# Shaping an antibody against a MerR family regulator

Our target is a MerR family DNA-binding transcriptional regulator from Microbacteriaceae.

Here is its sequence: MELTHTSPDDVLVGVSEAAHLAQLSADTIRRYADTGKLASTRTPGNQRRFRKRDVLALIPAPALAEGAA

And here is our starting antibody Fv, numbered sequentially along each chain: VH: QVQLQESGPGLVKPSETLSLTCTVSGYSISGGYYWGWIRQPPGKGLEWIGSIDNRRNTYYNPSLKTRVTISVDTSKNQFSLKLSSVTAADTAVYYCARTGDTGPGGSSESFDDNGIWGQGTMVTVSS VL: QSALTQPPSASGSPGQSVTISCTGTSSEVGDIYDTSWYQQHPGKAPKLMIYEDDRRASGVPDRFSGSKSGNTASLTVSGLQAEDEADYYCSSETYNFVQVFGGGTKLTVL

Every structure and outcome we discuss comes from computation, and none has been measured.

## CDR-H3, CDR-H1 and the light-chain loops

We begin with heavy-chain Ser108Asn + light-chain Asp34Leu, which puts an amide in CDR-H3 and trades a CDR-L1 charge for hydrocarbon. The starting design, our current lead, cannot be placed reliably on the target, so we cannot say what the old residues touch. With this pair, the binder appears in the prediction to bind less tightly. Its placement stays uncertain, leaving no contacts to explain why.

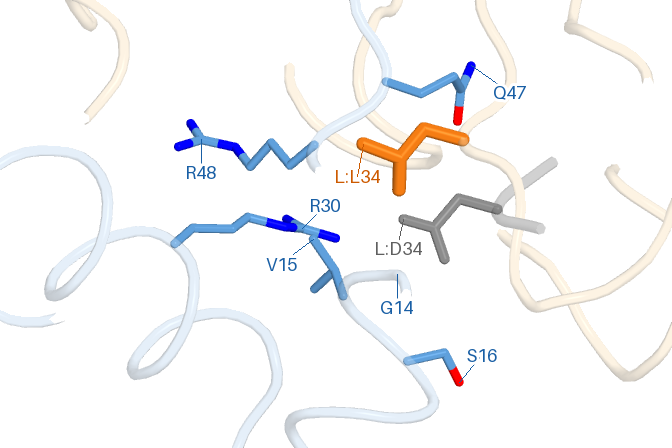
Light-chain Asp34Leu, with the old side chain gray, the new one orange, and target residues including Val15, Ser16 and Gln47 blue. In every panel, a dashed line is a polar contact in that particular model; the text goes by what most predictions agree on, which may be fewer bonds.

Next comes heavy-chain Gly100Glu + Ser108Gln, adding charge and bulk at CDR-H3 positions whose contacts are unknown. For this variant, the predicted strength of binding shrinks. Losing a glycine might restrict the loop, but without a dependable structure that is a guess.

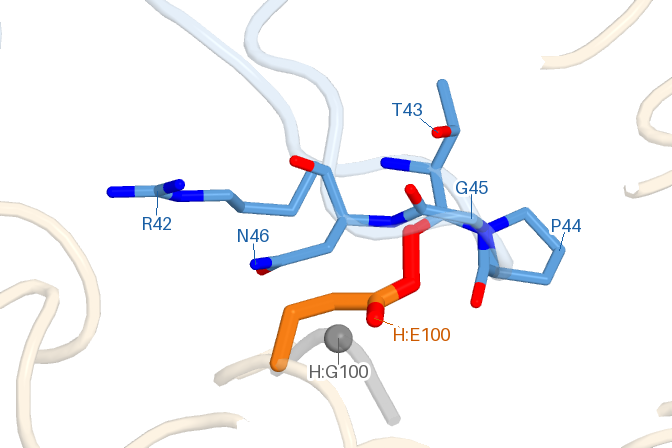
Heavy-chain Gly100Glu, with target residues Arg42 through Asn46.

Now take heavy-chain Tyr34Phe + light-chain Gln99Leu, removing polar groups from CDR-H1 and CDR-L3, again with no known partners. Against the current lead, the pair likely loses on computed binding. No trustworthy complex emerges, and we cannot assign the loss to either substitution.

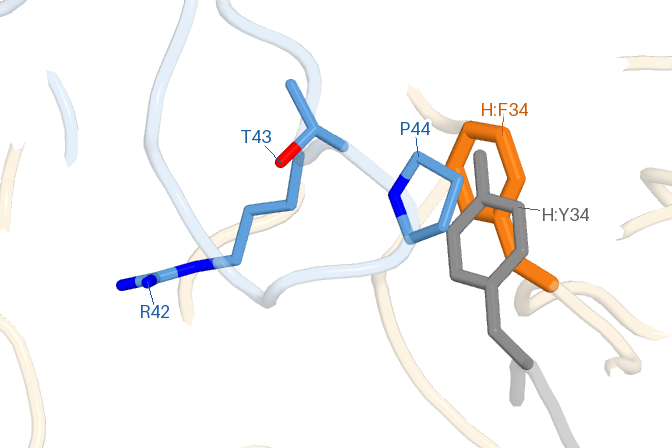
Heavy-chain Tyr34Phe, with target Arg42, Thr43 and Pro44.

Heavy-chain Phe111Ala strips a CDR-H3 ring whose place on the target is unsettled. With alanine there, the modelled binder appears to bind about as tightly, so we keep the phenylalanine. A tie between two uncertain complexes tells us little about the ring.

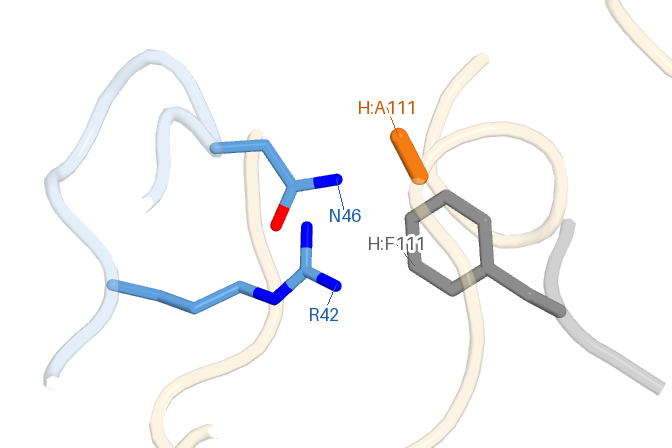
Heavy-chain Phe111Ala, with target Arg42 and Asn46 and the old binder overlaid on the new pose.

Heavy-chain Tyr34Thr + light-chain Asp34Thr puts a short, branched side chain in the first CDR of each chain, still with no contacts to guide us. For this variant, the expected strength of binding falls, and the placement remains unresolved. Both positions have now figured in two losses, though neither has changed alone.

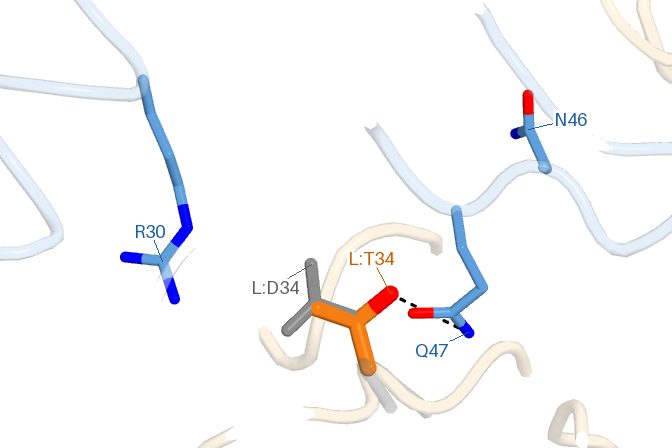
Light-chain Asp34Thr, with target Arg30, Asn46 and Gln47 and the old binder overlaid on the new pose.

## CDR-L1 and CDR-L3, alongside CDR-H3

Heavy-chain Ser107Thr + light-chain Tyr33Ser adds a methyl group to CDR-H3 and removes a ring from CDR-L1. Neither old residue has an identifiable partner. Against the current lead, this likely ties on predicted binding. The complex is still ill defined, and we stay with the starting design.

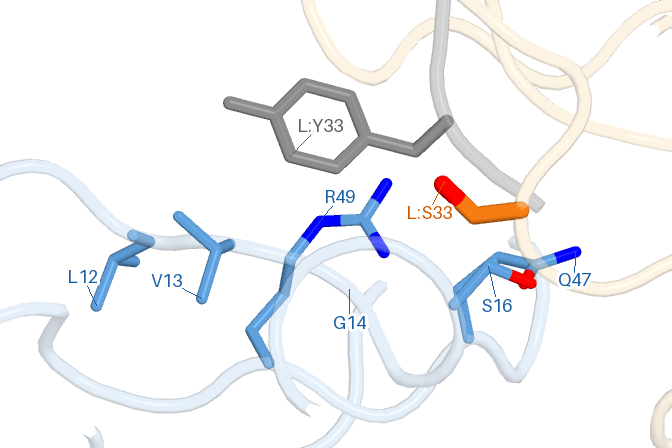
Light-chain Tyr33Ser, with target residues including Leu12, Gly14 and Arg49.

Light-chain Tyr33Phe + Thr35Phe removes the tyrosine's hydroxyl and introduces another ring nearby, in a loop we have been unable to place. With these substitutions, the binder appears to hold the target more tightly in the model, and this becomes the current lead.

We now have a credible complex. Light-chain Phe33 rests against target Arg49, a sensible pairing of aromatic ring and arginine. Light-chain Phe35 makes no lasting target contact, so any contribution may come through loop shape. We cannot divide the credit.

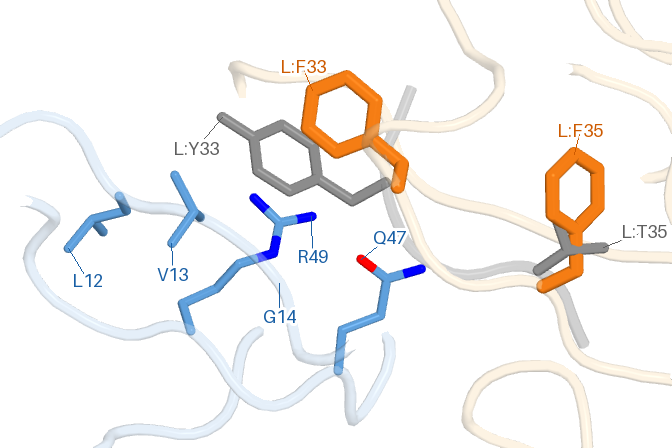
Light-chain Tyr33Phe + Thr35Phe, with target residues including Leu12, Gln47 and Arg49.

Light-chain Glu93Asp shortens a CDR-L3 acid by one carbon. The glutamate forms a salt bridge with target Arg49, hydrogen-bonds to Thr43 and the Gly45 backbone, and lies against Thr43 and Gln47. For this variant, the computed strength of binding grows, and we carry it forward.

The aspartate keeps those hydrogen bonds but gives up the salt bridge, instead bonding to target Arg49 through its own backbone. The antibody shifts: heavy-chain Trp48 and Ser51 meet target Pro44, and light-chain Lys68 replaces light-chain Asp53 as a partner of target Ser16. The shorter acid may let both chains seat better.

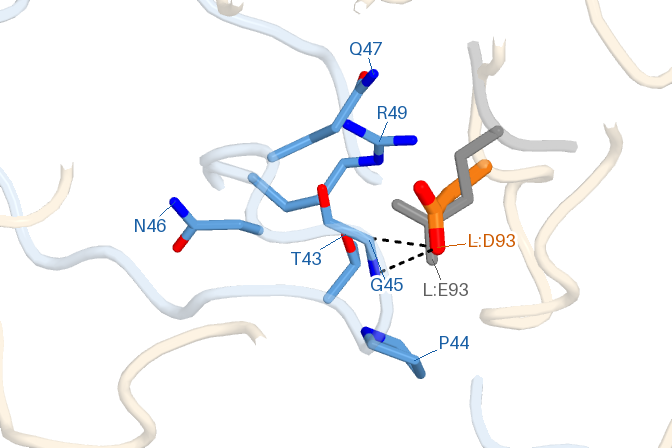
Light-chain Glu93Asp, with target residues including Thr43, Gly45 and Arg49.

## Along CDR-H3, with the edge of CDR-L1

Consider heavy-chain Gly106Arg + light-chain Ile32Gln. The glycine grazes target Ala33 and Asp34, while the isoleucine touches target Glu17 and shares a backbone-to-backbone hydrogen bond with target Gly14. Against the current lead, the pair likely draws on modelled binding, and we leave it behind.

The arginine only brushes target Asp34 and Arg42, and the glutamine preserves the isoleucine's contacts. Elsewhere, a hydrogen bond to target Ser16 appears and one to Asn46 disappears, perhaps cancelling out.

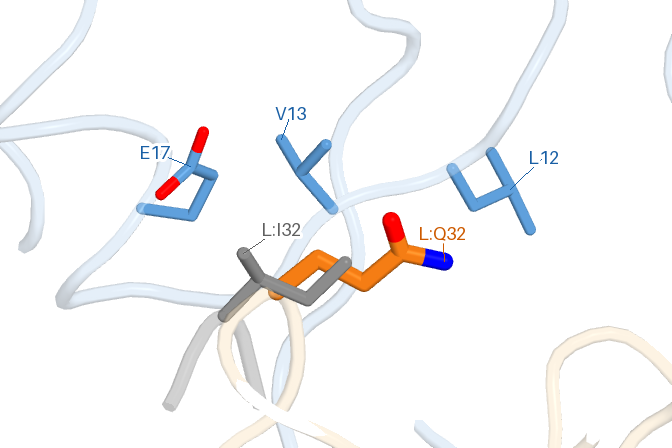
Light-chain Ile32Gln, with target Leu12, Val13 and Glu17.

Heavy-chain Thr102Gly removes a side chain that has no consistent target contact. With glycine there, the binder is predicted to bind less tightly. The glycine makes no lasting contact either, and light-chain hydrogen bonds rearrange around target Ser16 and Gln47. Those contacts do not explain the loss, although a floppier CDR-H3 might.

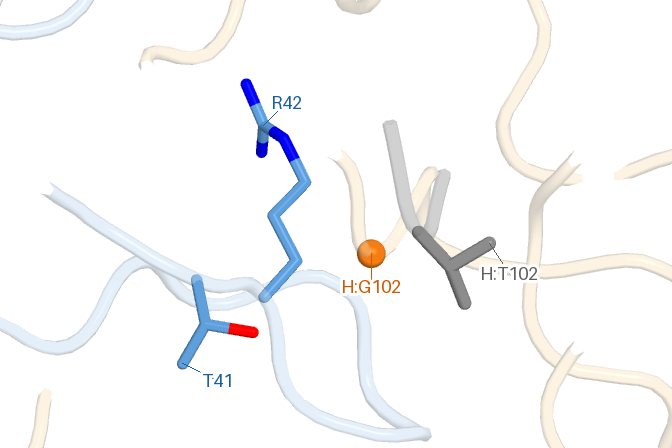
Heavy-chain Thr102Gly, with target Thr41 and Arg42.

In heavy-chain Ser110Asn + Asn114Asp, the old serine has no regular partner, while the old asparagine lies against target Asn46 and hydrogen-bonds to it. For this variant, the predicted strength of binding rises, making it the current lead.

Heavy-chain Asp114 still touches target Asn46 but exchanges the hydrogen bond for a salt bridge with target Arg42. Heavy-chain Asn110 finds no steady partner. Elsewhere, contacts with target Asn46 and Gly45 form, while some with Pro44 and Arg48 lapse. Charge pairing is the plausible explanation, though it is not tested alone.

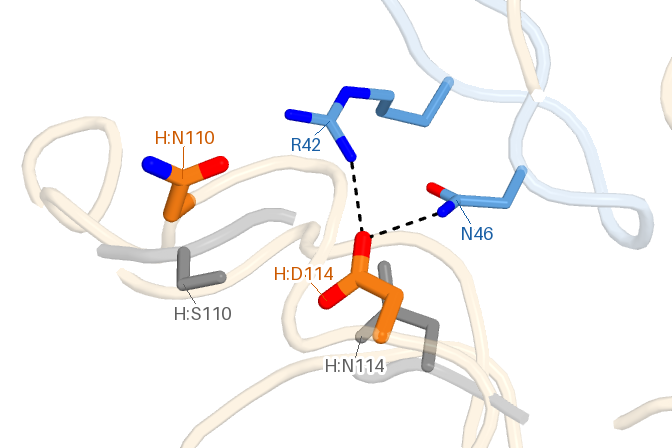
Heavy-chain Ser110Asn + Asn114Asp, with target Arg42 and Asn46.

## Around target Arg42 and Pro44

Now we try heavy-chain Tyr34Leu + Tyr59Phe. Tyr34 lies along target Arg42, Thr43 and Pro44 and hydrogen-bonds to the Arg42 backbone. Tyr59, in CDR-H2, also touches target Pro44. Against the current lead, the pair likely loses on computed binding by a wide margin.

The leucine retains target Thr43 and Pro44 but loses Arg42, and the new phenylalanine has no stable contact. The antibody shifts, heavy-chain Phe111 leaves target Arg42, Asn46 and Arg48, and heavy-chain Glu109 approaches the similarly charged target Asp34. New contacts elsewhere apparently cannot compensate. One or both tyrosines may help set the antibody's orientation.

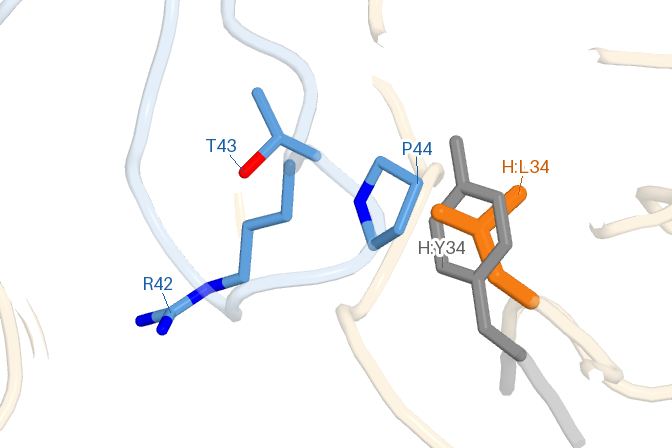
Heavy-chain Tyr34Leu, with target Arg42, Thr43 and Pro44.

Heavy-chain Asp101Ser neutralizes a CDR-H3 residue that only skims target Arg42 and Asn46. With serine there, the modelled binder appears to bind less tightly. The serine still brushes target Arg42, but heavy-chain Phe111 loses contact with target Arg48. The acid may attract these arginines from a distance, or support the loop's shape.

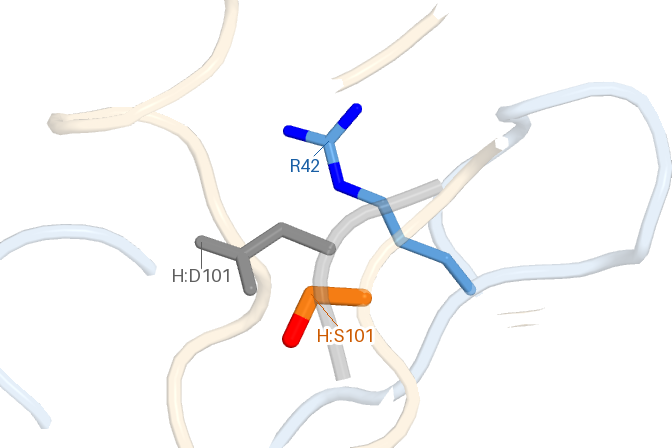
Heavy-chain Asp101Ser, with target Arg42.

## From the target's Pro44 turn to its helices

Next is heavy-chain Thr99Arg + light-chain Asp34Gly. The threonine, in CDR-H3, hydrogen-bonds to the target's Pro44 backbone. The aspartate nestles against target Gly14 and Val15, and bonds to the Val15 and Ser16 backbone, the Ser16 side chain and, through its own backbone, Gln47. For this variant, the expected strength of binding shrinks sharply.

The antibody can no longer be placed reliably. Aspartate suits the exposed backbone amides at the start of a helix, which glycine has no side chain to cap, and arginine may crowd the turn. Either or both could be responsible.

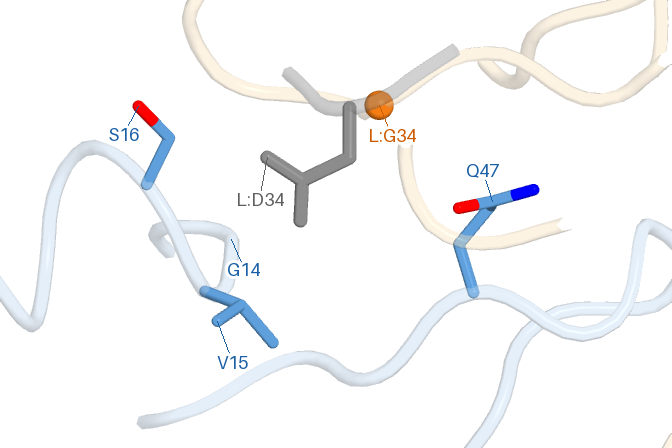
Light-chain Asp34Gly, with target Gly14, Val15, Ser16 and Gln47.

In light-chain Arg55Lys + Gln99Glu, the old CDR-L2 arginine forms a salt bridge with target Asp27 and lies against target Arg30 despite their like charges. The glutamine touches target Gly45. Against the current lead, this likely loses heavily on predicted binding.

The lysine stays beside target Arg30 but loses the salt bridge, and the glutamate only grazes target Pro44 and Gly45. Light-chain Asp93 and heavy-chain Phe111 also lose some contact. The missing bridge may matter, as may repulsion between the new acid and light-chain Asp93.

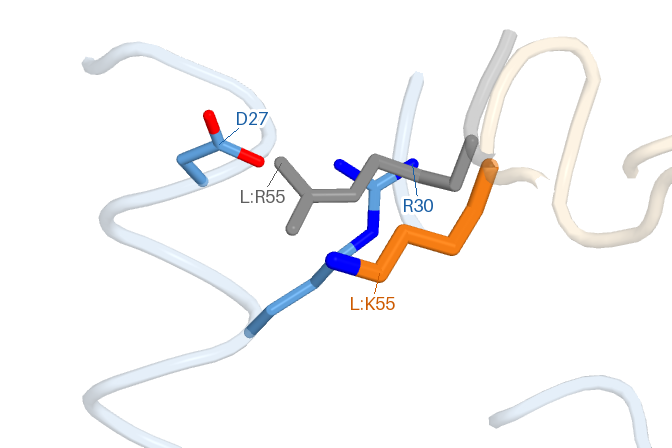
Light-chain Arg55Lys, with target Asp27 and Arg30.

## The whole interface

Our best design carries light-chain Tyr33Phe + Thr35Phe + Glu93Asp and heavy-chain Ser110Asn + Asn114Asp. It is predicted to bind far better than the start, with moderate confidence in its interface.

Here is its sequence: VH: QVQLQESGPGLVKPSETLSLTCTVSGYSISGGYYWGWIRQPPGKGLEWIGSIDNRRNTYYNPSLKTRVTISVDTSKNQFSLKLSSVTAADTAVYYCARTGDTGPGGSSENFDDDGIWGQGTMVTVSS VL: QSALTQPPSASGSPGQSVTISCTGTSSEVGDIFDFSWYQQHPGKAPKLMIYEDDRRASGVPDRFSGSKSGNTASLTVSGLQAEDEADYYCSSDTYNFVQVFGGGTKLTVL

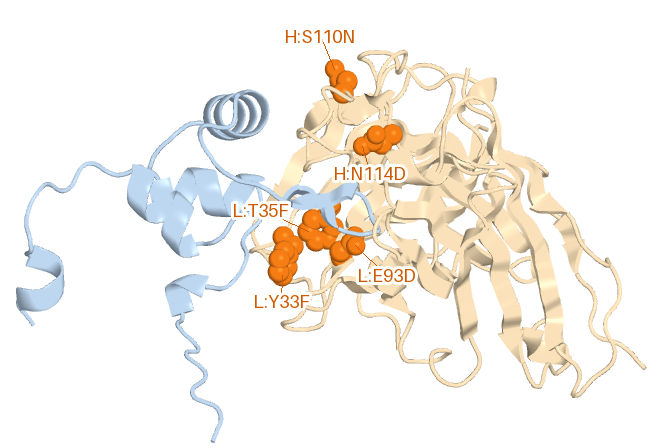
The final complex, with the target pale blue, the binder pale orange, and side chains that differ from the start as orange spheres.

So what does this target want? Around its Pro44 turn, the predictions favor aromatic side chains: heavy-chain Tyr34, Trp48, Tyr59 and Phe111, and light-chain Phe97, with light-chain Phe33 against target Arg49. They also favor short polar residues that bond to the turn's backbone, namely heavy-chain Thr99 and light-chain Asp93, where aspartate beats glutamate in a direct comparison.

The favored design also matches the target's charges. Heavy-chain Asp114 meets target Arg42, light-chain Glu52 and Asp54 meet target Arg30, and light-chain Arg55 meets target Asp27. Light-chain Asp34 holds the start of the target's Val15 helix.

Finally, the predictions argue against glycine at heavy-chain 102 and serine at heavy-chain 101, however little those positions touch the target. On the evidence of paired substitutions only, they also discourage replacing heavy-chain Tyr34 or light-chain Asp34, and suggest caution at heavy-chain Tyr59 and Thr99 and light-chain Arg55 and Gln99.